# Side-chain requirements for an antibody Fv against a DUF2922 protein

The target was a DUF2922 domain-containing protein from Apilactobacillus, possibly a single domain of it. The binding site combined β-strands, one face of a helix and neighbouring loops.

Target sequence: MKKLELTFKSENGKNKNLGFNYVEGDLTADKVMPAMQRLAELNLFRDKDGSLYQEPVAAKIVDTTNQVLFDKRIKTNTSAK

Starting Fv: VH: QVELVQSGAEVKKPGESLKISCKGSGYIFEDAALGWVRQAPGKGLEWMGEIKLILDVIEYSPSFQGQVTISADKSISTAYLQWSSLKASDTAMYYCARHFITRPEFDYWGQGTLVTVSS VL: DIALTQPASVSGSPGQSITISCTGTSSNIGDYDYVSWYQQHPGKAPKLMIYEVDERPSGVSNRFSGSKSGNTASLTISGLQAEDEADYYCSSRDESSVLWVFGGGTKLTVL

Here is the predicted structure of the unmutated complex.
């Protein structure tokens, strides 16, 4: 499962992270940066969101995989590897 | 004014494919996400997944990943939910709902599409 | 895996106030202000009534209010009217799983 983590600079200069899972999508900096800028524009006049999501500063994809060696909690069937 | 209009009710048999639609108007379609929410007869609401149009990414609930396909056609402001092989347990009302990915709430909902799957 | 817990039903008389609870965890209610409430009449789509715990969308009556305490959010409907008879769902984002969760729903009966 891949996660996308977007980092904005808030009005008070702190970092604000927005994260979500995704399974499909071709993400590049050329797509993500304009999208984050548009999100900041859309939230400019909302008190809570405008102060939190003010300036895009980072985006990363976190891709985590697990290799299950065994798991006795699975009662129905053994998971395929 | 924001409006989400869904395709009409469907009566299908197990094993058939189906693609239902949700057309958005009154806002810039690409700025938002469109989520799909299932409601089985007499049951509550279940988030199935969404297409985050502003990022062109799709997120699925673990319960529905591999069970359905979510897609969109931005040129006609329409999102889709699709099954390759329907089961009787897919009988439910299906709603599309809009939100912005920086927001937790679904502010506008479609009228729903009733899907009935029976032999 | 984590669901928001609501009572299956509540009832009240016209003119009374009622409260519907929604209990979760710190990762979806306690530490965050993401709770939304939806009203659903039979055969109709859900309608957003409250967002961010206590904010009302334009066009929603001030008889509807929201609050939270600890891991429990509450929807309060004052001055009950027959038209308030509906199902009510809470919703939030769970920051630990980064997923949307709905409560099981509460049927409000106006007697």
């Amino acid at each position: 499962m891949k996660k996308l983590e977007l980092t904005f600079k808030s009005e008070n200069g702190k970092n604000k992270n927005l994260g979500f899972n995704y399974v499909e999508g071709d993400l590049t900096a050329d797509k993500v940066m304009p999208a984050m800028q548009r999100l900041a524009e859309l939230n400019l006049f909302r008190d809570k969101d405008g102060s939190l999501y003010q300036e895009p500063v980072a985006a990363k994809i976190v891709d985590t995989t697990n290799q299950v060696l065994f798991d006795k909690r699975i009662k129905t069937n053994t998971s395929a590897k | 004014q924001v409006e989400l209009v869904q395709s009409g009710a469907e009566v299908k048999k197990p094993g058939e494919s189906l693609k239902i639609s949700c057309k958005g108007s009154g806002y810039i379609f690409e700025d938002a996400a469109l989520g799909w929410v299932r409601q089985a007869p007499g049951k509550g609401l279940e988030w199935m997944g969404e297409i985050k149009l502003i990022l062109d990414v799709i997120e699925y609930s673990p319960s529905f990943q591999g069970q359905v396909t979510i897609s969109a056609d931005k040129s006609i402001s329409t999102a889709y939910l699709q099954w390759s092989s329907l089961k009787a347990s897919d009988t439910a009302m299906y709603y599309c709902a809009r939100h912005f990915i920086t927001r937790p709430e679904f502010d506008y909902w479609g009228q729903g599409t009733l899907v009935t799957v029976s032999s | 895996d984590i669901a928001l817990t609501q009572p299956a039903s509540v009832s009240g008389s016209p003119g009374q106030s009622i409260t519907i609870s929604c209990t979760g965890t710190s990762s979806n209610i306690g530490d965050y202000d993401y709770v939304s409430w939806y009203q659903q009449h039979p055969g109709k789509a859900p309608k957003l009534m409250i967002y961010e715990v206590d904010e009302r969308p334009s066009g929603v009556s001030n008889r509807f209010s929201g609050s939270k305490s600890g891991n429990t959010a509450s929807l309060t409907i004052s001055g009950l009217q027959a038209e308030d008879e509906a199902d009510y769902y809470c919703s939030s984002r769970d920051e630990s799983s980064v997923l949307w969760v709905f409560g099981g729903g509460t049927k409000l009966t106006v007697l």

All structures and changes in binding were computed, and none was measured experimentally. Residues are numbered sequentially along each chain, not by an antibody scheme. Binder residues are labelled heavy-chain or light-chain.

## The strand around target Phe20 and the adjacent helix

Once light-chain p.Val98Leu was introduced, the Fv was predicted to bind more tightly. In CDR-L3, valine had contacted target Gly19, whereas leucine also reached Phe20 and Asn21. The longer side chain probably covered more of the strand, outweighing a lost hydrogen bond from heavy-chain Glu59 to the target Asn21 backbone. The substitution was carried forward.

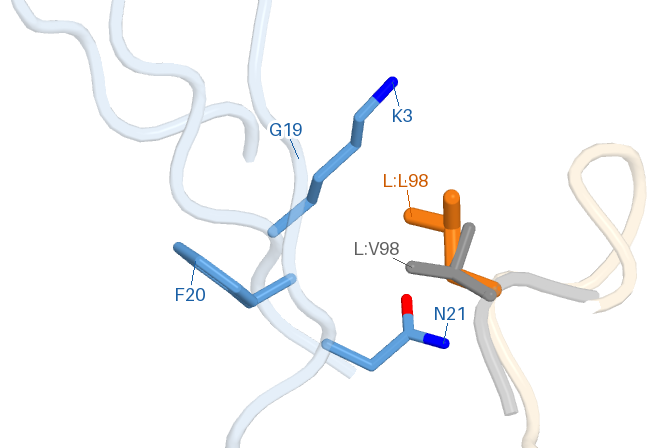
Light-chain p.Val98Leu, with the old side chain gray, the new one orange and target Lys3, Gly19, Phe20 and Asn21 blue. The close-ups each come from a single predicted structure, whose polar contacts are dashed; a bond that most other predictions lack is treated as absent in the text.

The predicted affinity of heavy-chain p.Ile54Phe/light-chain p.Leu98Gln came out far behind the best design so far. The isoleucine, in CDR-H2, had rested against target Ala35, Arg38 and Leu39, and the leucine against the strand. This design could not be placed reliably on the target, so crowding at the helix and lost nonpolar contact at the strand both remained conjectures.

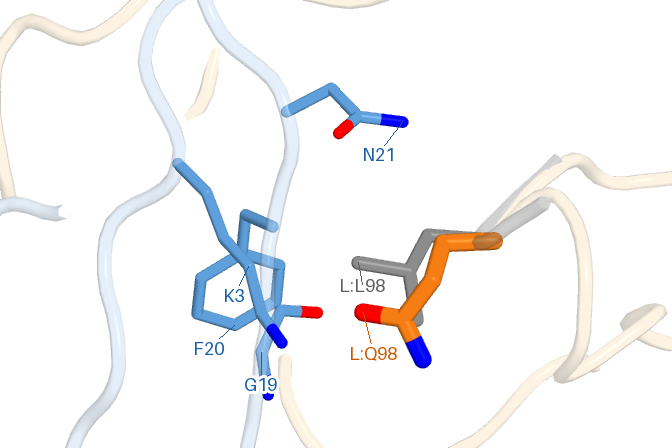
Light-chain p.Leu98Gln, laid onto the earlier design's pose, beside target Gly19, Phe20 and Asn21.

With heavy-chain p.Phe100Glu introduced, modelled affinity fell sharply. This CDR-H3 phenylalanine had lain against target Leu42 and Leu44. No dependable binding arrangement emerged for the glutamate, but a carboxylate was probably a poor replacement for a ring beside two leucines.

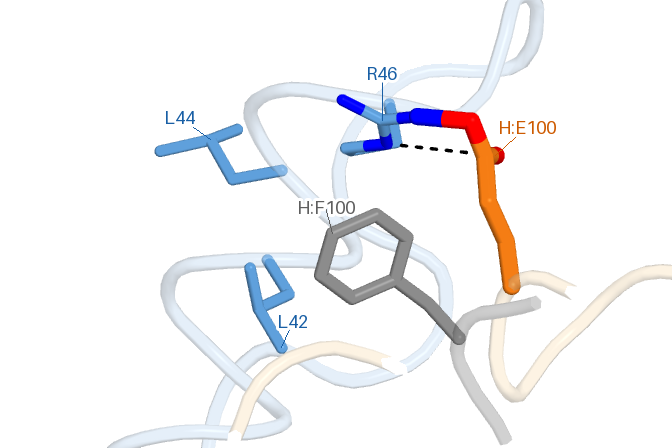
Heavy-chain p.Phe100Glu with target Leu42, Leu44 and Arg46.

Carrying heavy-chain p.Lys52Ile/p.Pro104Phe and light-chain p.Ser97Glu, the Fv was predicted to bind more tightly. Heavy-chain Ile52 kept the lysine's contact with target Phe20, plausibly suiting the ring better without a charge. Heavy-chain Phe104 grazed target Leu18 and Tyr53, where proline had made no consistent contact, and light-chain Glu97 retained the backbone hydrogen bond to target Asn21. Heavy-chain Glu59 also regained its hydrogen bond and met target Phe20. All three substitutions were kept, although none could be credited alone.

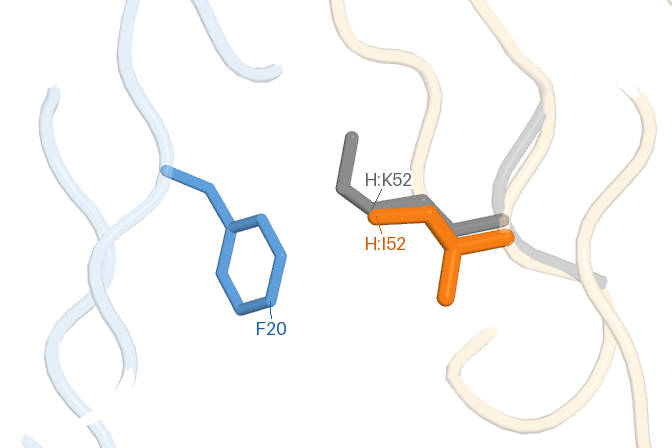
Heavy-chain p.Lys52Ile with target Phe20.

Set against the best design so far, heavy-chain p.Ile101Lys came out far behind in computed affinity. The CDR-H3 isoleucine had bridged target Phe20 on the strand and Leu39 on the helix, while lysine contacted only Phe20. A long, positively charged side chain apparently fitted poorly between them.

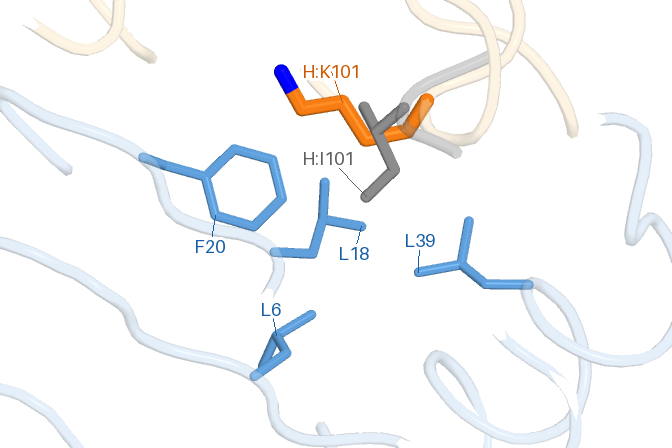
Heavy-chain p.Ile101Lys with target Leu6, Leu18, Phe20 and Leu39.

With heavy-chain p.Ile52Ala/p.Ile101Val, predicted affinity fell. Alanine no longer reached target Phe20, whereas valine still touched both Phe20 and Leu39. Heavy-chain Phe100 also lost target Leu42. Reduced nonpolar coverage was a likely cause, though the two truncations were not separated.

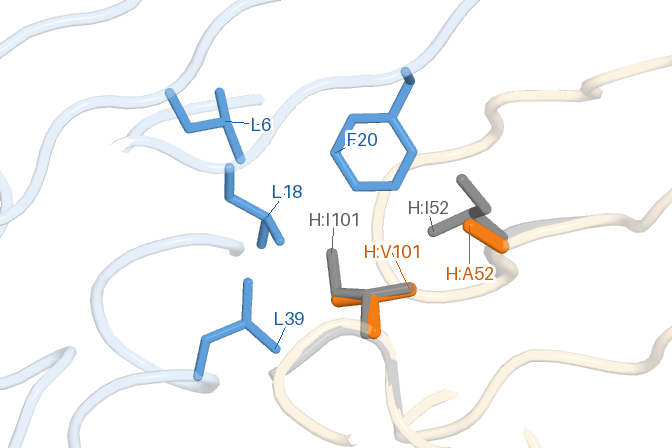
Heavy-chain p.Ile52Ala/p.Ile101Val with target Leu6, Leu18, Phe20 and Leu39.

## CDR-H2 along the strand edge, and CDR-H3

Once heavy-chain p.Val57Ile/p.Glu59Asp was in place, the Fv was expected to bind more tightly. Isoleucine kept valine's contact with target Leu27 and exchanged Val23 for Tyr22. Aspartate gave up glutamate's contact with target Phe20 and its hydrogen bond to the Asn21 backbone, lying instead against Asn21 and Tyr22. A closer fit around that tyrosine may have explained the gain. Both substitutions were carried forward.

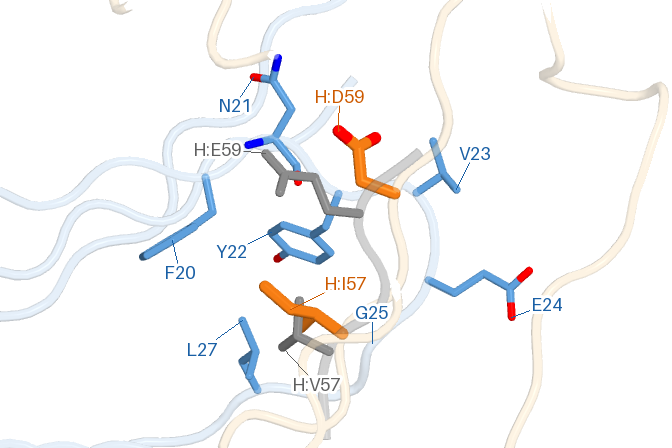
Heavy-chain p.Val57Ile/p.Glu59Asp with target Phe20, Asn21, Tyr22, Val23 and Leu27.

The modelled affinity of heavy-chain p.Ile57Glu trailed the best design so far by a wide margin. Glutamate still contacted target Tyr22 and Leu27, but neighbouring heavy-chain Ile58 lost its backbone hydrogen bonds with target Val23 and Glu24. A charge on this largely nonpolar patch probably disturbed the backbone pairing, and new CDR-H3 contacts with target Leu44 did not compensate.

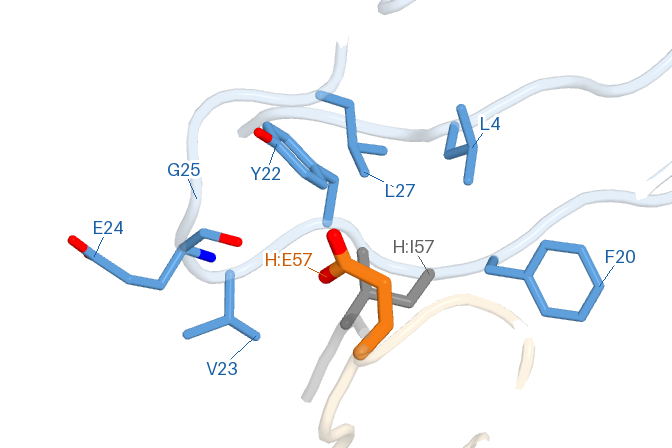
Heavy-chain p.Ile57Glu with target Tyr22, Val23, Glu24 and Leu27.

With heavy-chain p.Ile101Leu introduced, predicted affinity held steady. Leucine spanned target Phe20 and Leu39 as isoleucine had, suggesting that branching mattered little here, despite some rearranged contacts nearby. Isoleucine was retained.

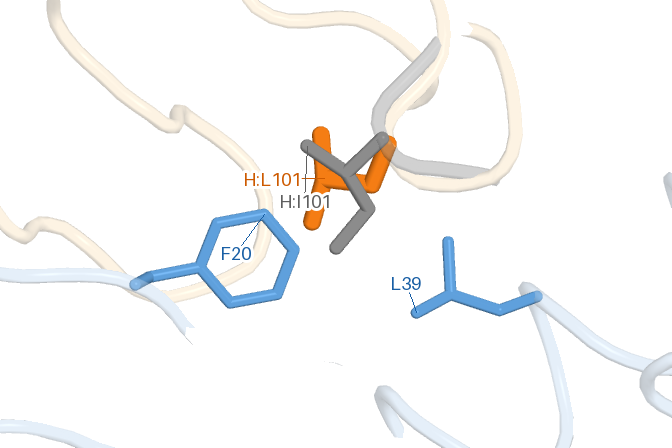
Heavy-chain p.Ile101Leu with target Phe20 and Leu39.

Given heavy-chain p.Asp59Gly/light-chain p.Glu97Ser, the Fv was predicted to bind more loosely. Glycine only brushed target Asn21 and Tyr22, while serine preserved the backbone hydrogen bond to Asn21. Heavy-chain Ile57 lost target Tyr22, and heavy-chain Ile58 its hydrogen bond with target Val23. These losses suggested a slackened CDR-H2, without excluding a light-chain contribution.

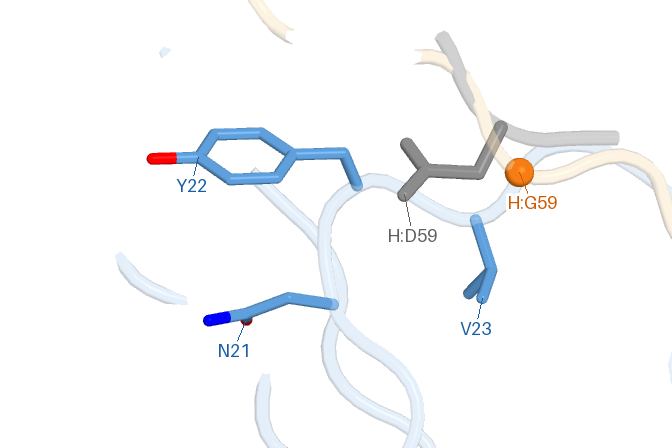
Heavy-chain p.Asp59Gly with target Asn21, Tyr22 and Val23.

## The rim of the site and the surface around target Phe20

The computed affinity of light-chain p.Asp54Ser came out even with the best design so far. Neither residue at this CDR-L2 position contacted the target consistently, which probably explained the indifference. The substitution was not kept.

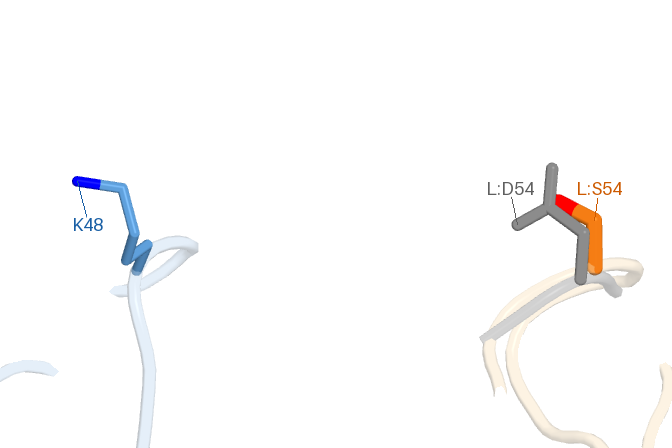
Light-chain p.Asp54Ser with target Lys48.

With heavy-chain p.Asp56Leu/p.Ile101Asp, predicted affinity stayed about level. Heavy-chain position 56 only skimmed target Glu24 and Gly25 before and after, while heavy-chain Asp101 kept target Leu39 but lost Phe20. Lysine had also lost part of this bridge, so the contacts did not explain the different outcomes. Aspartate's shorter length or opposite charge may have been tolerated, or the leucine may have offset a cost. Neither substitution was kept.

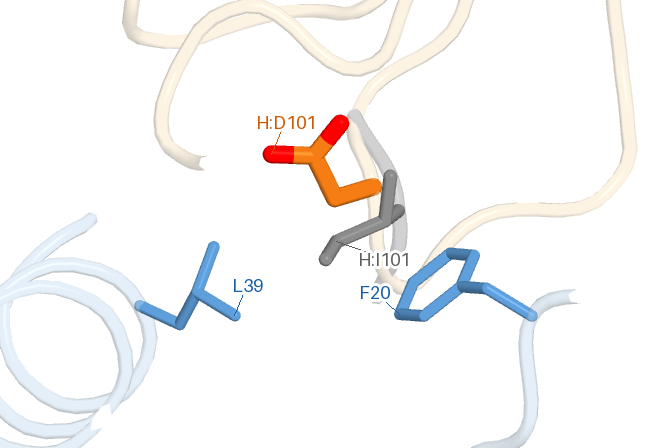
Heavy-chain p.Ile101Asp with target Phe20 and Leu39.

Once heavy-chain p.Ile52Leu/light-chain p.Glu97Tyr was introduced, the Fv was expected to bind about as before. Leucine maintained the nonpolar contact with target Phe20. Tyrosine maintained the hydrogen bond to target Asn21, a backbone interaction that presumably needed no particular side chain. The pair was not carried forward.

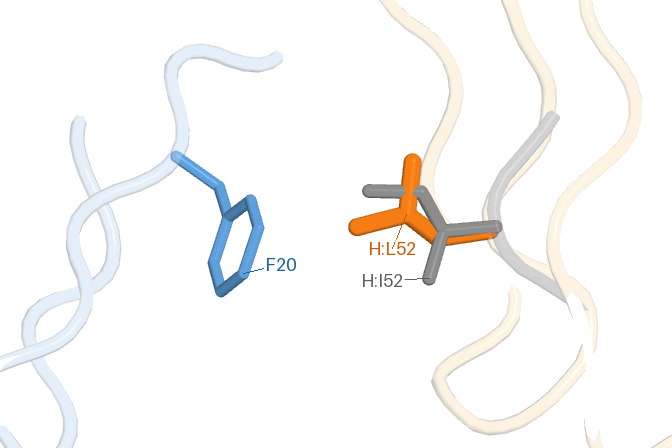
Heavy-chain p.Ile52Leu with target Phe20.

## From the strand edge to the helix face

The predicted affinity of heavy-chain p.Ile57Tyr with light-chain p.Glu97Gln/p.Leu98Ser came out far behind the best design so far. Tyrosine left target Leu27 for Phe20 and hydrogen-bonded to the backbone from Asn21 to Val23, while heavy-chain Ile58 lost its backbone pairing. Glutamine kept the bond to target Asn21. Serine also bonded to that residue but retained only Phe20 among leucine's packing partners. The new hydrogen bonds apparently failed to replace the lost pairing and nonpolar cover, though no single cause was isolated.

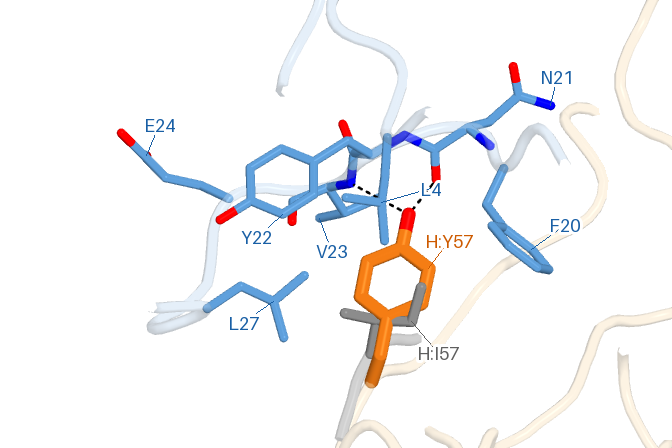
Heavy-chain p.Ile57Tyr with target Phe20, Asn21, Tyr22, Val23 and Leu27.

With heavy-chain p.Asp31Gly/p.Ile57Thr and light-chain p.Arg93Lys introduced, modelled affinity fell. Glycine removed a CDR-H1 salt bridge to target Arg38 and most contact with Leu42, although heavy-chain Glu30 formed a replacement bridge. Threonine still touched target Tyr22 and Leu27, and lysine kept arginine's hydrogen bond to the target Gly19 backbone. Weaker helix contact or threonine's polarity could have contributed.

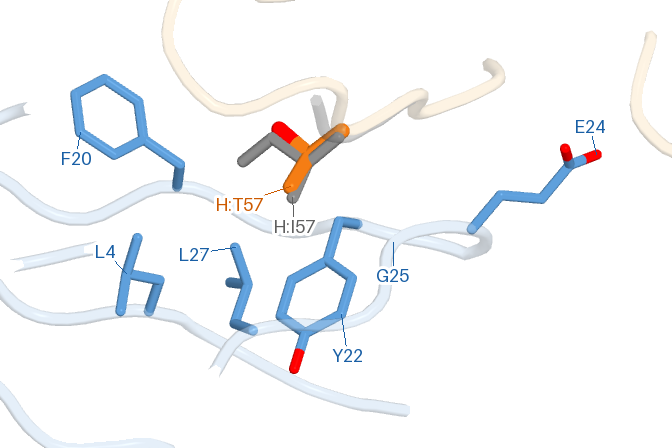
Heavy-chain p.Ile57Thr with target Tyr22, Glu24, Gly25 and Leu27.

Carrying heavy-chain p.Ile58Val, the Fv was predicted to bind much as before. Valine preserved the backbone hydrogen bonds with target Val23 and Glu24 and the packing against Glu24, so isoleucine's extra carbon seemed dispensable. The best design so far was left unchanged.

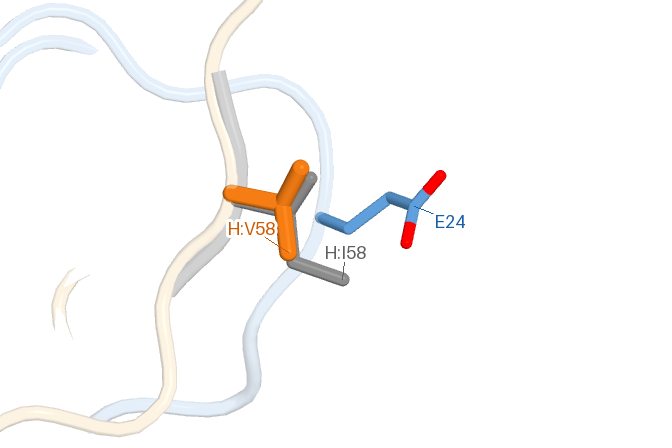
Heavy-chain p.Ile58Val with target Glu24.

Against the best design so far, the computed affinity of heavy-chain p.Ile52Val/p.Ile54Tyr was much lower. Valine stayed on target Phe20, but tyrosine abandoned target Ala35, Arg38 and Leu39 for that same ring, which heavy-chain Ile101 no longer touched. Both designs with an aromatic residue at heavy-chain position 54 thus fared poorly, suggesting limited room at the helix, although each carried a second substitution.

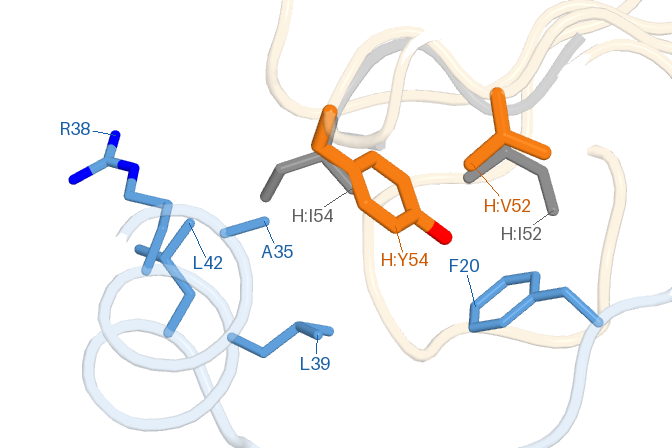
Heavy-chain p.Ile52Val/p.Ile54Tyr with target Phe20, Ala35, Arg38 and Leu39.

With heavy-chain p.Asp31Glu/p.Ile58Asp, predicted affinity declined. Glutamate preserved the salt bridge to target Arg38 and the contact with Leu42. Heavy-chain Asp58 kept the backbone bond with target Val23 but lost both bonding and packing with Glu24, plausibly through repulsion between the carboxylates.

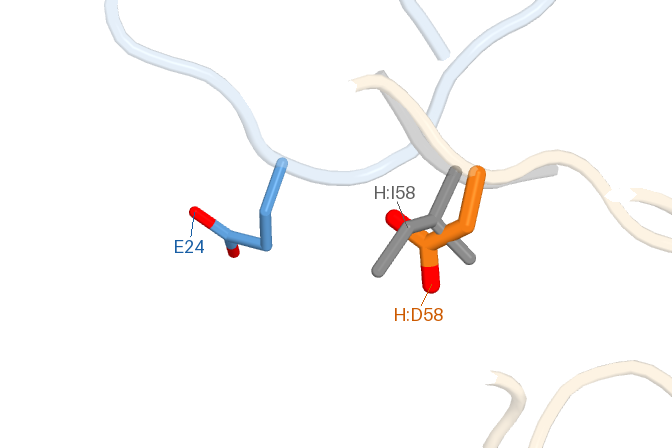
Heavy-chain p.Ile58Asp with target Glu24.

## The whole interface

The best design overall combined heavy-chain p.Lys52Ile/p.Val57Ile/p.Glu59Asp/p.Pro104Phe with light-chain p.Ser97Glu/p.Val98Leu. It was predicted to bind far more tightly than the starting Fv, through an interface modelled with moderate confidence.

Final Fv: VH: QVELVQSGAEVKKPGESLKISCKGSGYIFEDAALGWVRQAPGKGLEWMGEIILILDIIDYSPSFQGQVTISADKSISTAYLQWSSLKASDTAMYYCARHFITRFEFDYWGQGTLVTVSS VL: DIALTQPASVSGSPGQSITISCTGTSSNIGDYDYVSWYQQHPGKAPKLMIYEVDERPSGVSNRFSGSKSGNTASLTISGLQAEDEADYYCSSRDESELLWVFGGGTKLTVL

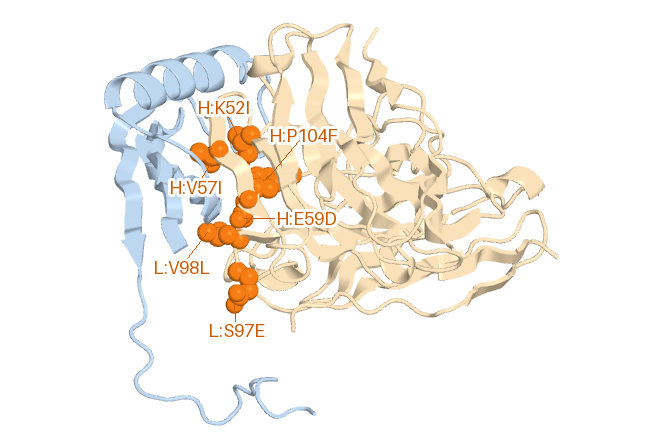
The final complex, with the target pale blue, the binder pale orange and side chains that differ from the start as orange spheres.

The predictions favored aliphatic side chains around target Phe20: leucine at light-chain 98, and isoleucine or leucine at heavy-chain 52 and 101. Along the strand edge, they favored heavy-chain Ile57 and Asp59 together against target Tyr22, with isoleucine or valine at heavy-chain 58 pairing with the target backbone. Light-chain 97 bonded through its backbone and kept that bond with varied side chains. At the helix, the preferred arrangement retained heavy-chain Ile54 and Phe100, with heavy-chain Asp31 facing target Arg38.

The clearest residues to avoid were heavy-chain Glu57, Glu100 and Lys101, each a charge on a nonpolar patch, although heavy-chain Asp101 was tolerated in one combination. Less directly, combined substitutions argued against aromatic residues at heavy-chain 54 or 57, aspartate at heavy-chain 58, polar residues at light-chain 98, and truncation of heavy-chain 31, 52 or 59 to glycine or alanine. Overall, the predictions favored moderately sized nonpolar side chains that covered the site while leaving the CDR-H2 backbone pairing intact.